# Fitting a nanobody to a patch of grease and charge

A surface that mixes oily side chains with charged ones asks two things of a binder. It must cover the nonpolar atoms snugly, and it must compensate any charge that it cuts off from water. That is the problem at this largely helical site on a periplasmic binding family protein from Methylococcaceae, whose sequence here may represent a single domain.

Target: MKRLLVLGLTAALMPFSIAWADLYIIANKDLPATQLDKEDIAAIYLLKKKHWENGDDIMPINLPPQADARTRFTAEIFDSTPDKLGSYWDKMLFKGETPPVTQNSEQAVILFVERIKGAIGYVETKPQSPQIKVLQQFSSK

Starting nanobody: QVQLVESGGGLVQVGGSLRLSCVVSGSLFRLFDIGWYRQAPGKRREMVADITSGGDTNYAGSVKGRFTISRDNAKKTSYLQMNNVKPEDTGVYYCRLDLIDDYWGQGTQVTVSS

Structure prediction before any mutation:
């Protein structure tokens, strides 16, 4: 009589993690800018800065207001929510300025930035493309 | 978080002068137009002066020639110089960043006494 006591209860305690991703500000690898601060990014997305240092047009790319990355971007850059910038954009539209163009997904933003040298976008998933560089990263923490 | 703090209010005699300050915390100050507003008891809040990010100024007719708005981007501060004050200048004075409607200061009381 050999009693094999197999006490192998490894409870993998998976702690509940708040999965806040980093936010990446991305551009084409050939863009002359190497890093942007928060104020630079704000100026670009408000259309107050319209040209890169080499004279190329800046093309800021947005995501839909309800996208997680859009909410994160707006909180990070403007300390606000997308709906609270509506009055600013109503005033800008009255002056003949249109908001940054919206792409439907982070993948679409990545594809746009890969192809358009003056484009800037934001994503929560770090891009793996050699055609893209990161101009700024904001930690989830 | 962006916060705006007005200061420099108080009691001033008719014909006197007072300088109000608005200090802004955060990185947004340089990018936006700044407005000064006032509200007297029982009246609507009204524009007093504004200054654009580029430095262009605009004044309400009731204060033109008496008040001067300015900004110092390095100090993240707007100033409202009030000269030759009148009893009608009495009220709570507010500063505002013209981006988001929720970006108001707490206000500073100005009382003009005869």

All structures and binding effects below are model predictions, not experimental findings. Residues are numbered sequentially along each chain, without an antibody numbering scheme.

At the start, the binder's CDR1 loop lies against the target's Glu39, Ala42, Ala43 and Leu46, while CDR3 meets Lys84, Leu85 and Tyr88. Each variant is built on the best design so far, the incumbent, and compared with it.

## 1. Leu31Val, Leu99Val and Asp102Tyr

This variant is predicted to perform better against the target than the starting design. In CDR1, Val31 keeps leucine's packing on the target's Glu39, Ala42 and Ala43, and its backbone hydrogen bond to Lys48. In CDR3, Val99 adds Leu46 to its existing partners, Leu85 and Tyr88. Tyr102 gives up a salt bridge to Lys84 and finds no steady replacement.

Elsewhere, the binder's Asp33 and Asp98 form salt bridges with Lys48, while its Val2 loses a backbone hydrogen bond to Asp79. No single mutation can take the credit, and all three carry forward.

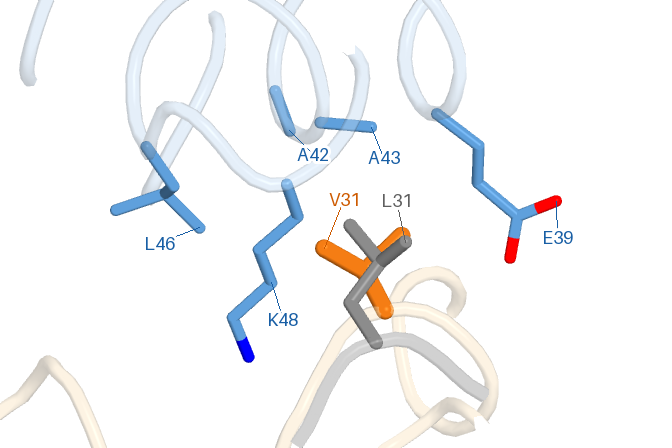
Leu31Val, with the old side chain in gray, the new one in orange, and the target's Glu39, Ala42, Ala43, Leu46 and Lys48 in blue. Only one of the repeated predictions is pictured each time, with dashes for its possible hydrogen bonds; the text follows the consensus of the predictions, so the two can differ.

## 2. Asp33Asn

With Asp33Asn, the binder is expected to hold the target far less firmly, and no reliable bound structure emerges. Asparagine keeps aspartate's shape but drops its charge, which suggests that this CDR1 position needs its salt bridge to the target's Lys48.

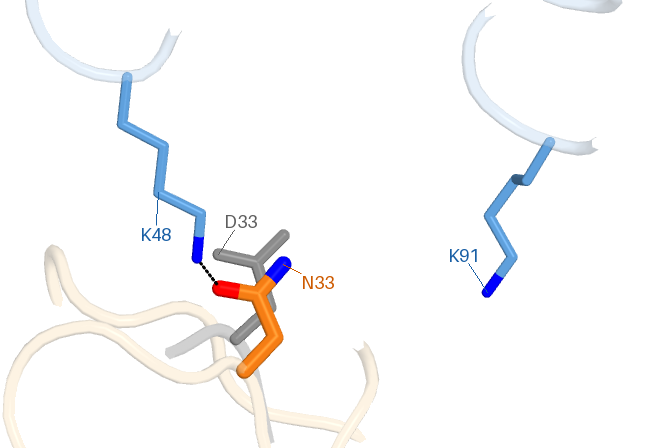
Asp33Asn beside the target's Lys48 and Lys91.

## 3. Leu28Ile, Phe29Arg and Ile100Leu

This variant's predicted affinity comes out far behind the incumbent's, with no convincing placement on the target. In the incumbent, Leu28 rests on the target's Lys38, Glu39, Ala42 and Phe78, Phe29 only grazes Glu39, and Ile100 lies against Ser80 and Leu85. The variant reshapes two hydrophobic side chains and adds a charge, so the cause cannot be singled out.

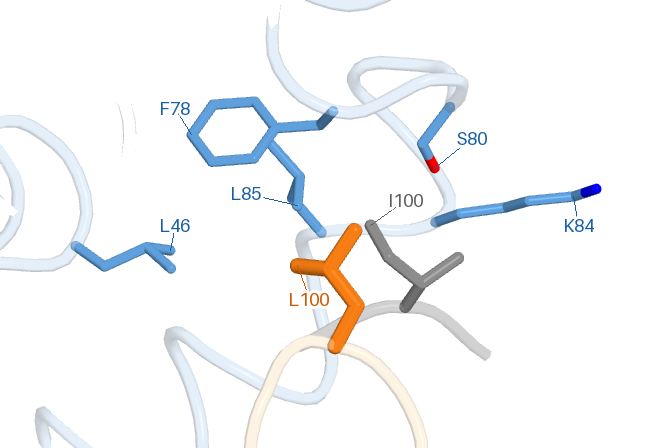
Ile100Leu near the target's Leu46, Phe78, Ser80, Lys84 and Leu85.

## 4. Arg30His

Arg30His is predicted to perform worse than the incumbent. Histidine still leans on the target's Glu39, but this shorter, mostly neutral CDR1 side chain loses arginine's salt bridge to it. New contacts from the binder's Asp101 to Lys84 and the Ser87 backbone apparently do not compensate.

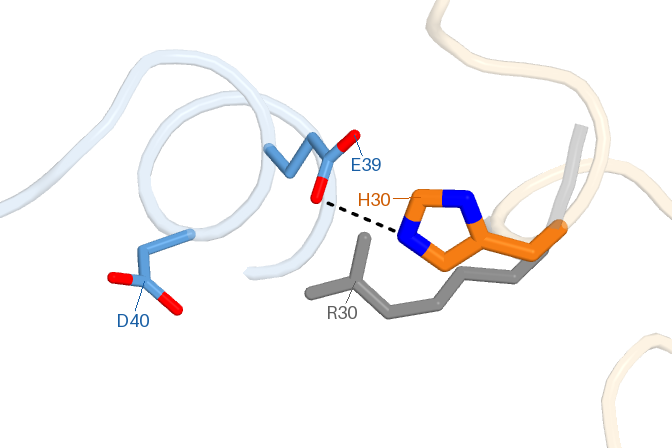
Arg30His next to the target's Glu39 and Asp40.

## 5. Val31Leu, Asp98Pro and Val99Phe

With these mutations, the modelled hold on the target is far weaker, and the binding mode is uncertain. Proline removes the charge that Asp98 offers the target's Lys48 and constrains the CDR3 backbone. Phenylalanine puts a large ring where Val99 fits against Leu46, Leu85 and Tyr88. Leu31 did fit in the starting design, which makes the other two likelier suspects, though none is isolated.

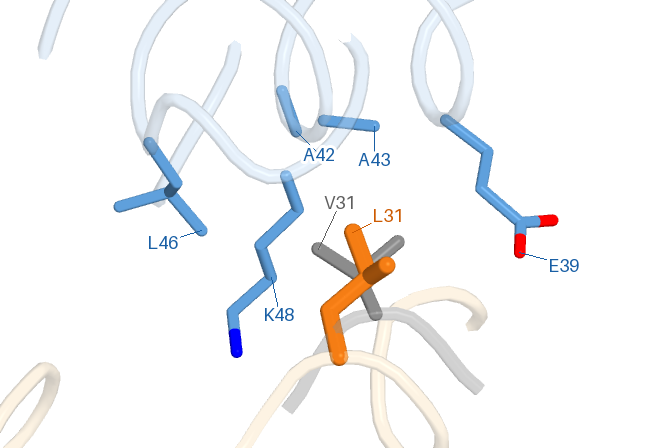
Val31Leu among the target's Glu39, Ala42, Ala43, Leu46 and Lys48.

## 6. Val31Asn

The computed affinity of Val31Asn falls far behind the incumbent's, again without a dependable complex. Valine and leucine both cover the methyl groups of the target's Ala42 and Ala43. A polar amide there would probably shed water without gaining hydrogen bonds in return.

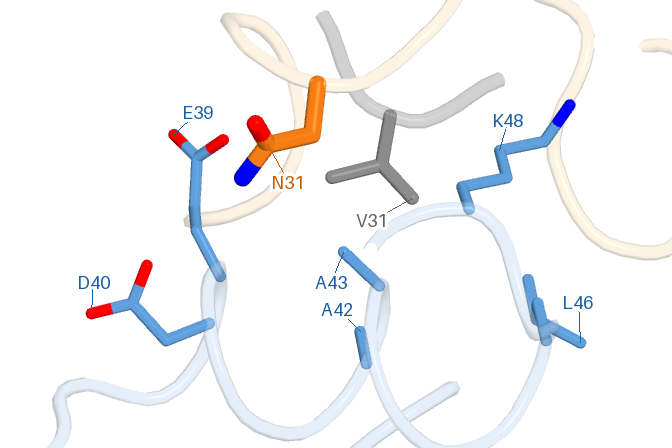
Val31Asn facing the target's Glu39, Ala42, Ala43 and Leu46.

## 7. Val99Met

Val99Met is predicted to perform far worse than the incumbent, and its position on the target is unresolved. Methionine is still hydrophobic, but it is longer and floppier than valine. The space between the target's Leu46, Leu85 and Tyr88 may prefer something compact.

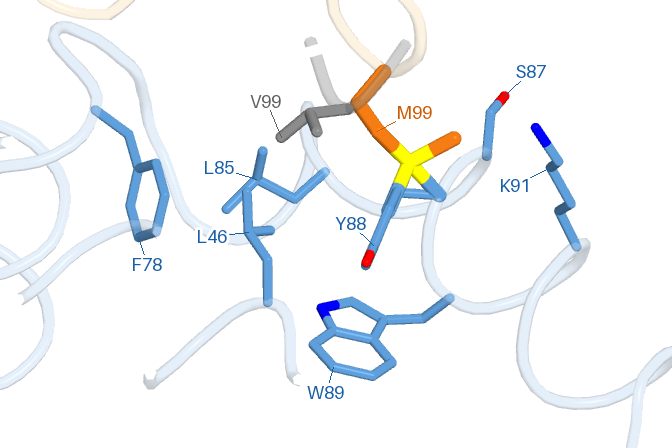
Val99Met amid the target's Leu46, Phe78, Leu85 and Tyr88.

## 8. Ile100Leu

With Ile100Leu alone, the binder is expected to hold the target more firmly. Leucine stays on the target's Leu85 but no longer packs against Ser80, and the rest of CDR3 rearranges. Val99 leaves Leu85, Asp98 gains a backbone hydrogen bond with Lys91, and Tyr102 settles onto Lys84. Asp101 trades a backbone hydrogen bond with Lys84 for a salt bridge to Lys91.

Moving the side-chain branch away from the backbone may free the loop to make this shift. The mutation carries forward, and the result suggests that variant 3 suffered from its CDR1 changes.

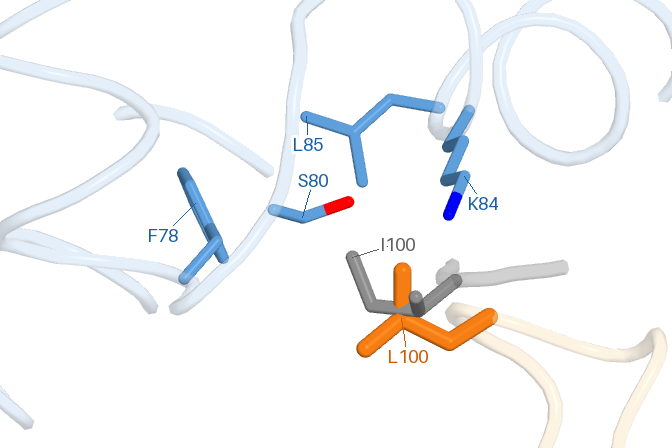
Ile100Leu beside the target's Phe78, Ser80, Lys84 and Leu85.

## 9. Asp98Thr

In predicted affinity, Asp98Thr comes out far behind the new incumbent. Aspartate ties CDR3 to the target's Lys48 and Lys91, whereas neutral threonine merely brushes Tyr88. The binder's Asp101 also abandons Lys91 for Lys84. A new hydrogen bond from the binder's Ser53 to Lys48 seems a poor substitute for the lost charge pairing.

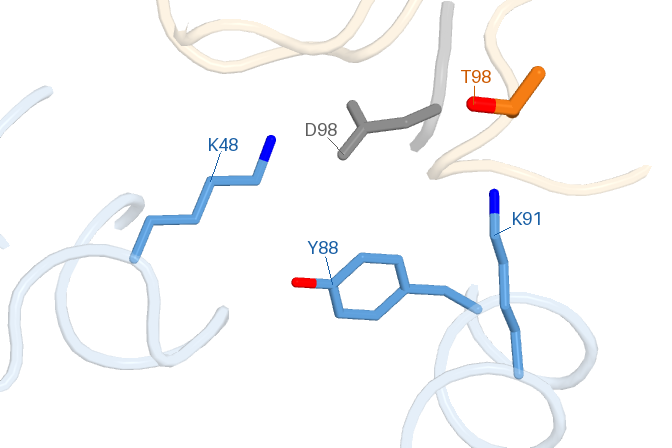
Asp98Thr with the target's Lys48, Tyr88 and Lys91.

## 10. Tyr102Thr

Against the target, Tyr102Thr is predicted to do far worse than the incumbent. Tyrosine lies against the target's Lys84, while the smaller threonine makes no lasting contact. The binder's Asp101 moves from Lys91 to Lys84, Asp98 swaps its backbone hydrogen bond with Lys91 for a salt bridge, and Val31 slips off Ala42. The ring may help position the whole loop.

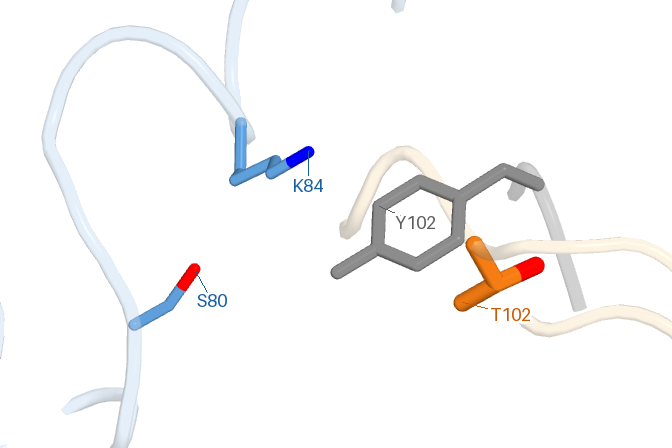
Tyr102Thr near the target's Ser80 and Lys84.

## 11. Tyr103Leu

With Tyr103Leu, the modelled hold on the target is far firmer. Neither side chain at this CDR3 position steadily touches the target, so direct contact does not explain the gain. Elsewhere, the binder's Val2 regains its backbone hydrogen bond to Asp79, Tyr102 gains a hydrogen bond to Ser80, and Leu100 eases off Leu85. Removing the ring perhaps lets CDR3 and the N-terminus seat better. This variant becomes the incumbent.

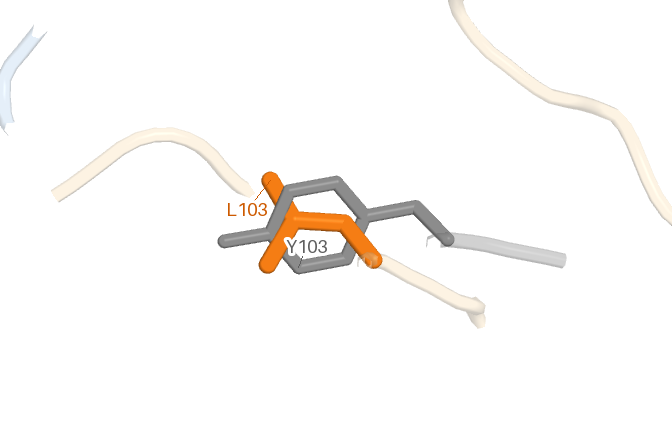
Tyr103Leu, with no target residue close enough to be drawn.

## 12. Val99Met

On this newer background, the expected affinity of Val99Met comes out far behind the incumbent's. This time a bound structure emerges: methionine keeps the target's Leu46 and reaches Phe78 and Leu85, but loses Tyr88. Touching more residues need not mean fitting better, and compact valine again looks the closer match.

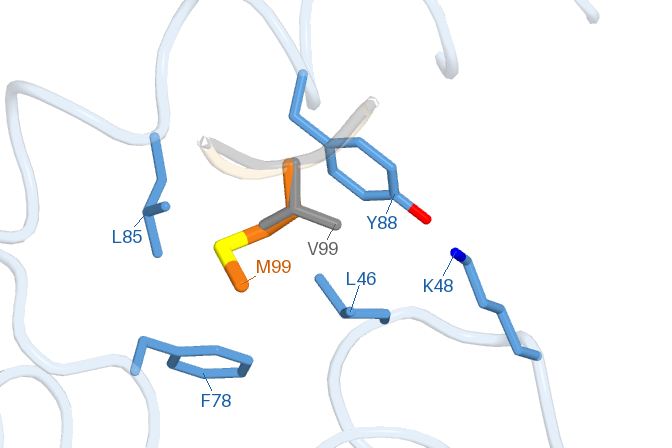
Val99Met against the target's Leu46, Phe78, Leu85 and Tyr88.

## 13. Leu100Ile

Leu100Ile is predicted to perform far worse than the incumbent. Isoleucine presses on the target's Ser80 and Leu85, which leucine only skims, and the older loop arrangement returns. The binder's Asp98 and Asp101 release Lys91, and Tyr102 loses its hydrogen bond to Ser80. Position 100 seems to matter more for loop shape than for its own packing.

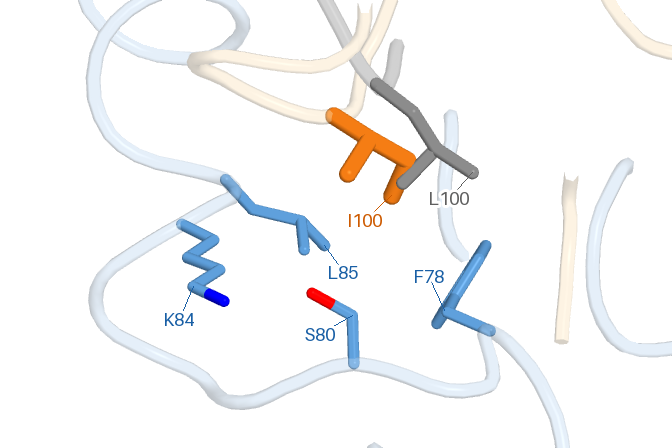
Leu100Ile alongside the target's Phe78, Ser80, Lys84 and Leu85.

## 14. Leu100Glu

With Leu100Glu, the binder is expected to hold the target less firmly. Glutamate makes similarly light contact but brings a negative charge near the target's Asp79. The hydrogen bonds from the binder's Val2 to Asp79 and from Tyr102 to Ser80 disappear. The Lys91 contacts survive, perhaps because glutamate, like leucine, has no branch next to the backbone, which could explain why it costs less than isoleucine.

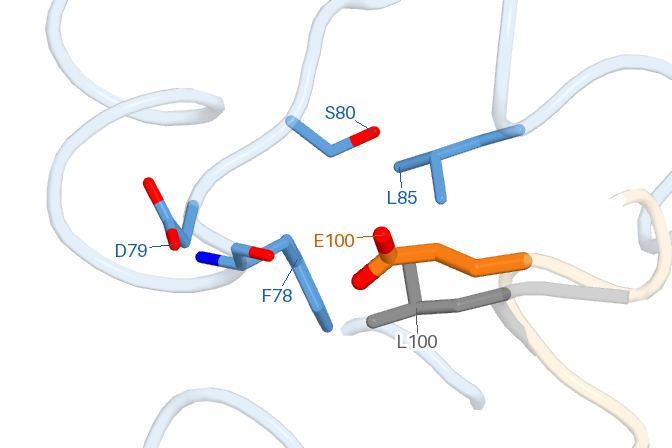
Leu100Glu near the target's Phe78, Asp79, Ser80 and Leu85.

## 15. Tyr102Asp

The computed affinity of Tyr102Asp comes out far behind the incumbent's. Aspartate restores the original salt bridge to the target's Lys84 but loses the hydrogen bond to Ser80. The binder's Asp98 and Asp101 also let go of Lys91, and Arg30 loses a salt bridge to Asp40. An attractive local ion pair appears to cost more across the interface than it earns.

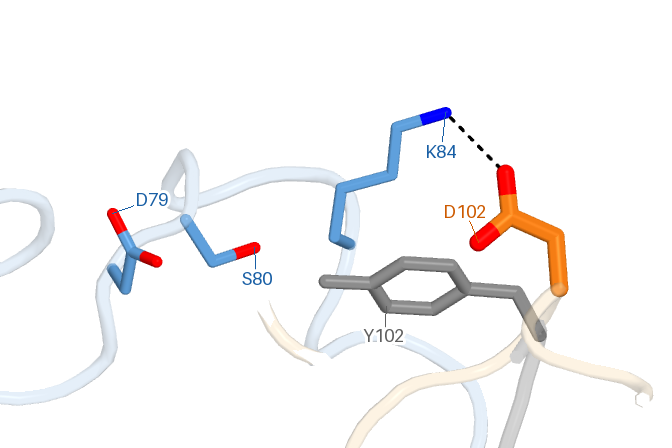
Tyr102Asp beside the target's Asp79, Ser80 and Lys84.

## 16. Arg30Tyr

Arg30Tyr is predicted to perform worse than the incumbent. Tyrosine preserves the packing on the target's Glu39 but cannot replace arginine's salt bridges to Glu39 and Asp40. As with histidine, the missing positive charge is the likely reason.

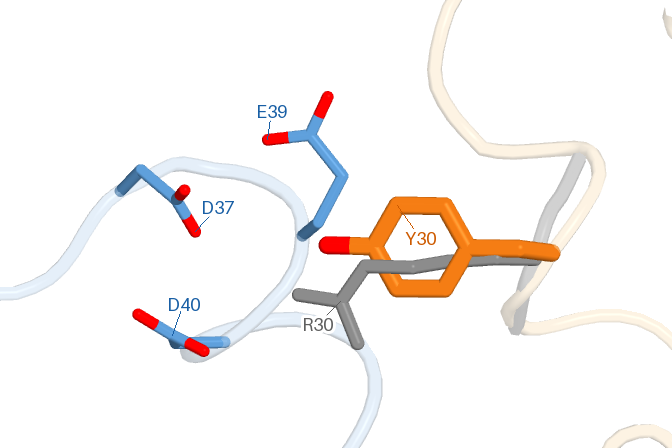
Arg30Tyr facing the target's Asp37, Glu39 and Asp40.

## What this target wants

The best design overall is variant 11, which carries Leu31Val, Leu99Val, Ile100Leu, Asp102Tyr and Tyr103Leu. It is predicted to bind far better than the starting nanobody, with a confidently modelled interface.

Final nanobody: QVQLVESGGGLVQVGGSLRLSCVVSGSLFRVFDIGWYRQAPGKRREMVADITSGGDTNYAGSVKGRFTISRDNAKKTSYLQMNNVKPEDTGVYYCRLDVLDYLWGQGTQVTVSS

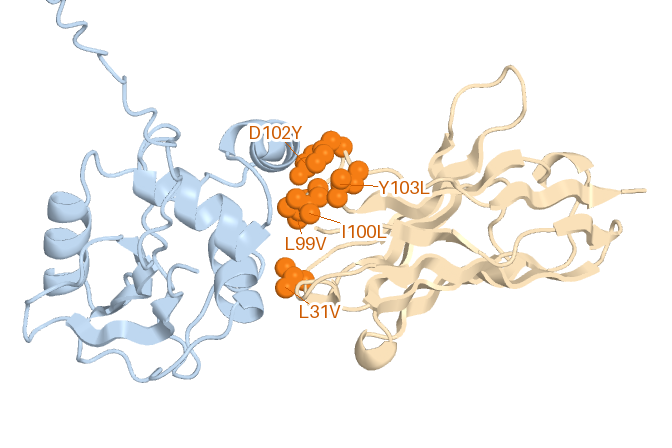
The final complex, with the target in pale blue, the binder in pale orange, and side chains that differ from the start as orange spheres.

The predictions favor compact hydrophobic contacts flanked by matched charges. The binder's Val31 covers the target's Ala42 and Ala43, and Val99 fits against Leu46 and Tyr88. Leu28 adds packing on Ala42 and Phe78, though it is never tested alone. For charge, the models prefer arginine at binder position 30, facing Glu39 and Asp40, and aspartates at 33 and 98, facing Lys48.

In CDR3, they favor leucine at 100 and 103, apparently for loop shape, and tyrosine at 102 against the target's Ser80 and Lys84. In this arrangement, the binder's Asp98 and Asp101 engage Lys91 while its N-terminal backbone bonds to Asp79.

The predictions argue against neutralizing binder positions 30, 33 or 98, putting a polar amide at 31, or placing a long side chain at 99. They also disfavor isoleucine or glutamate at 100 and a small polar residue at 102, even one that offers a salt bridge.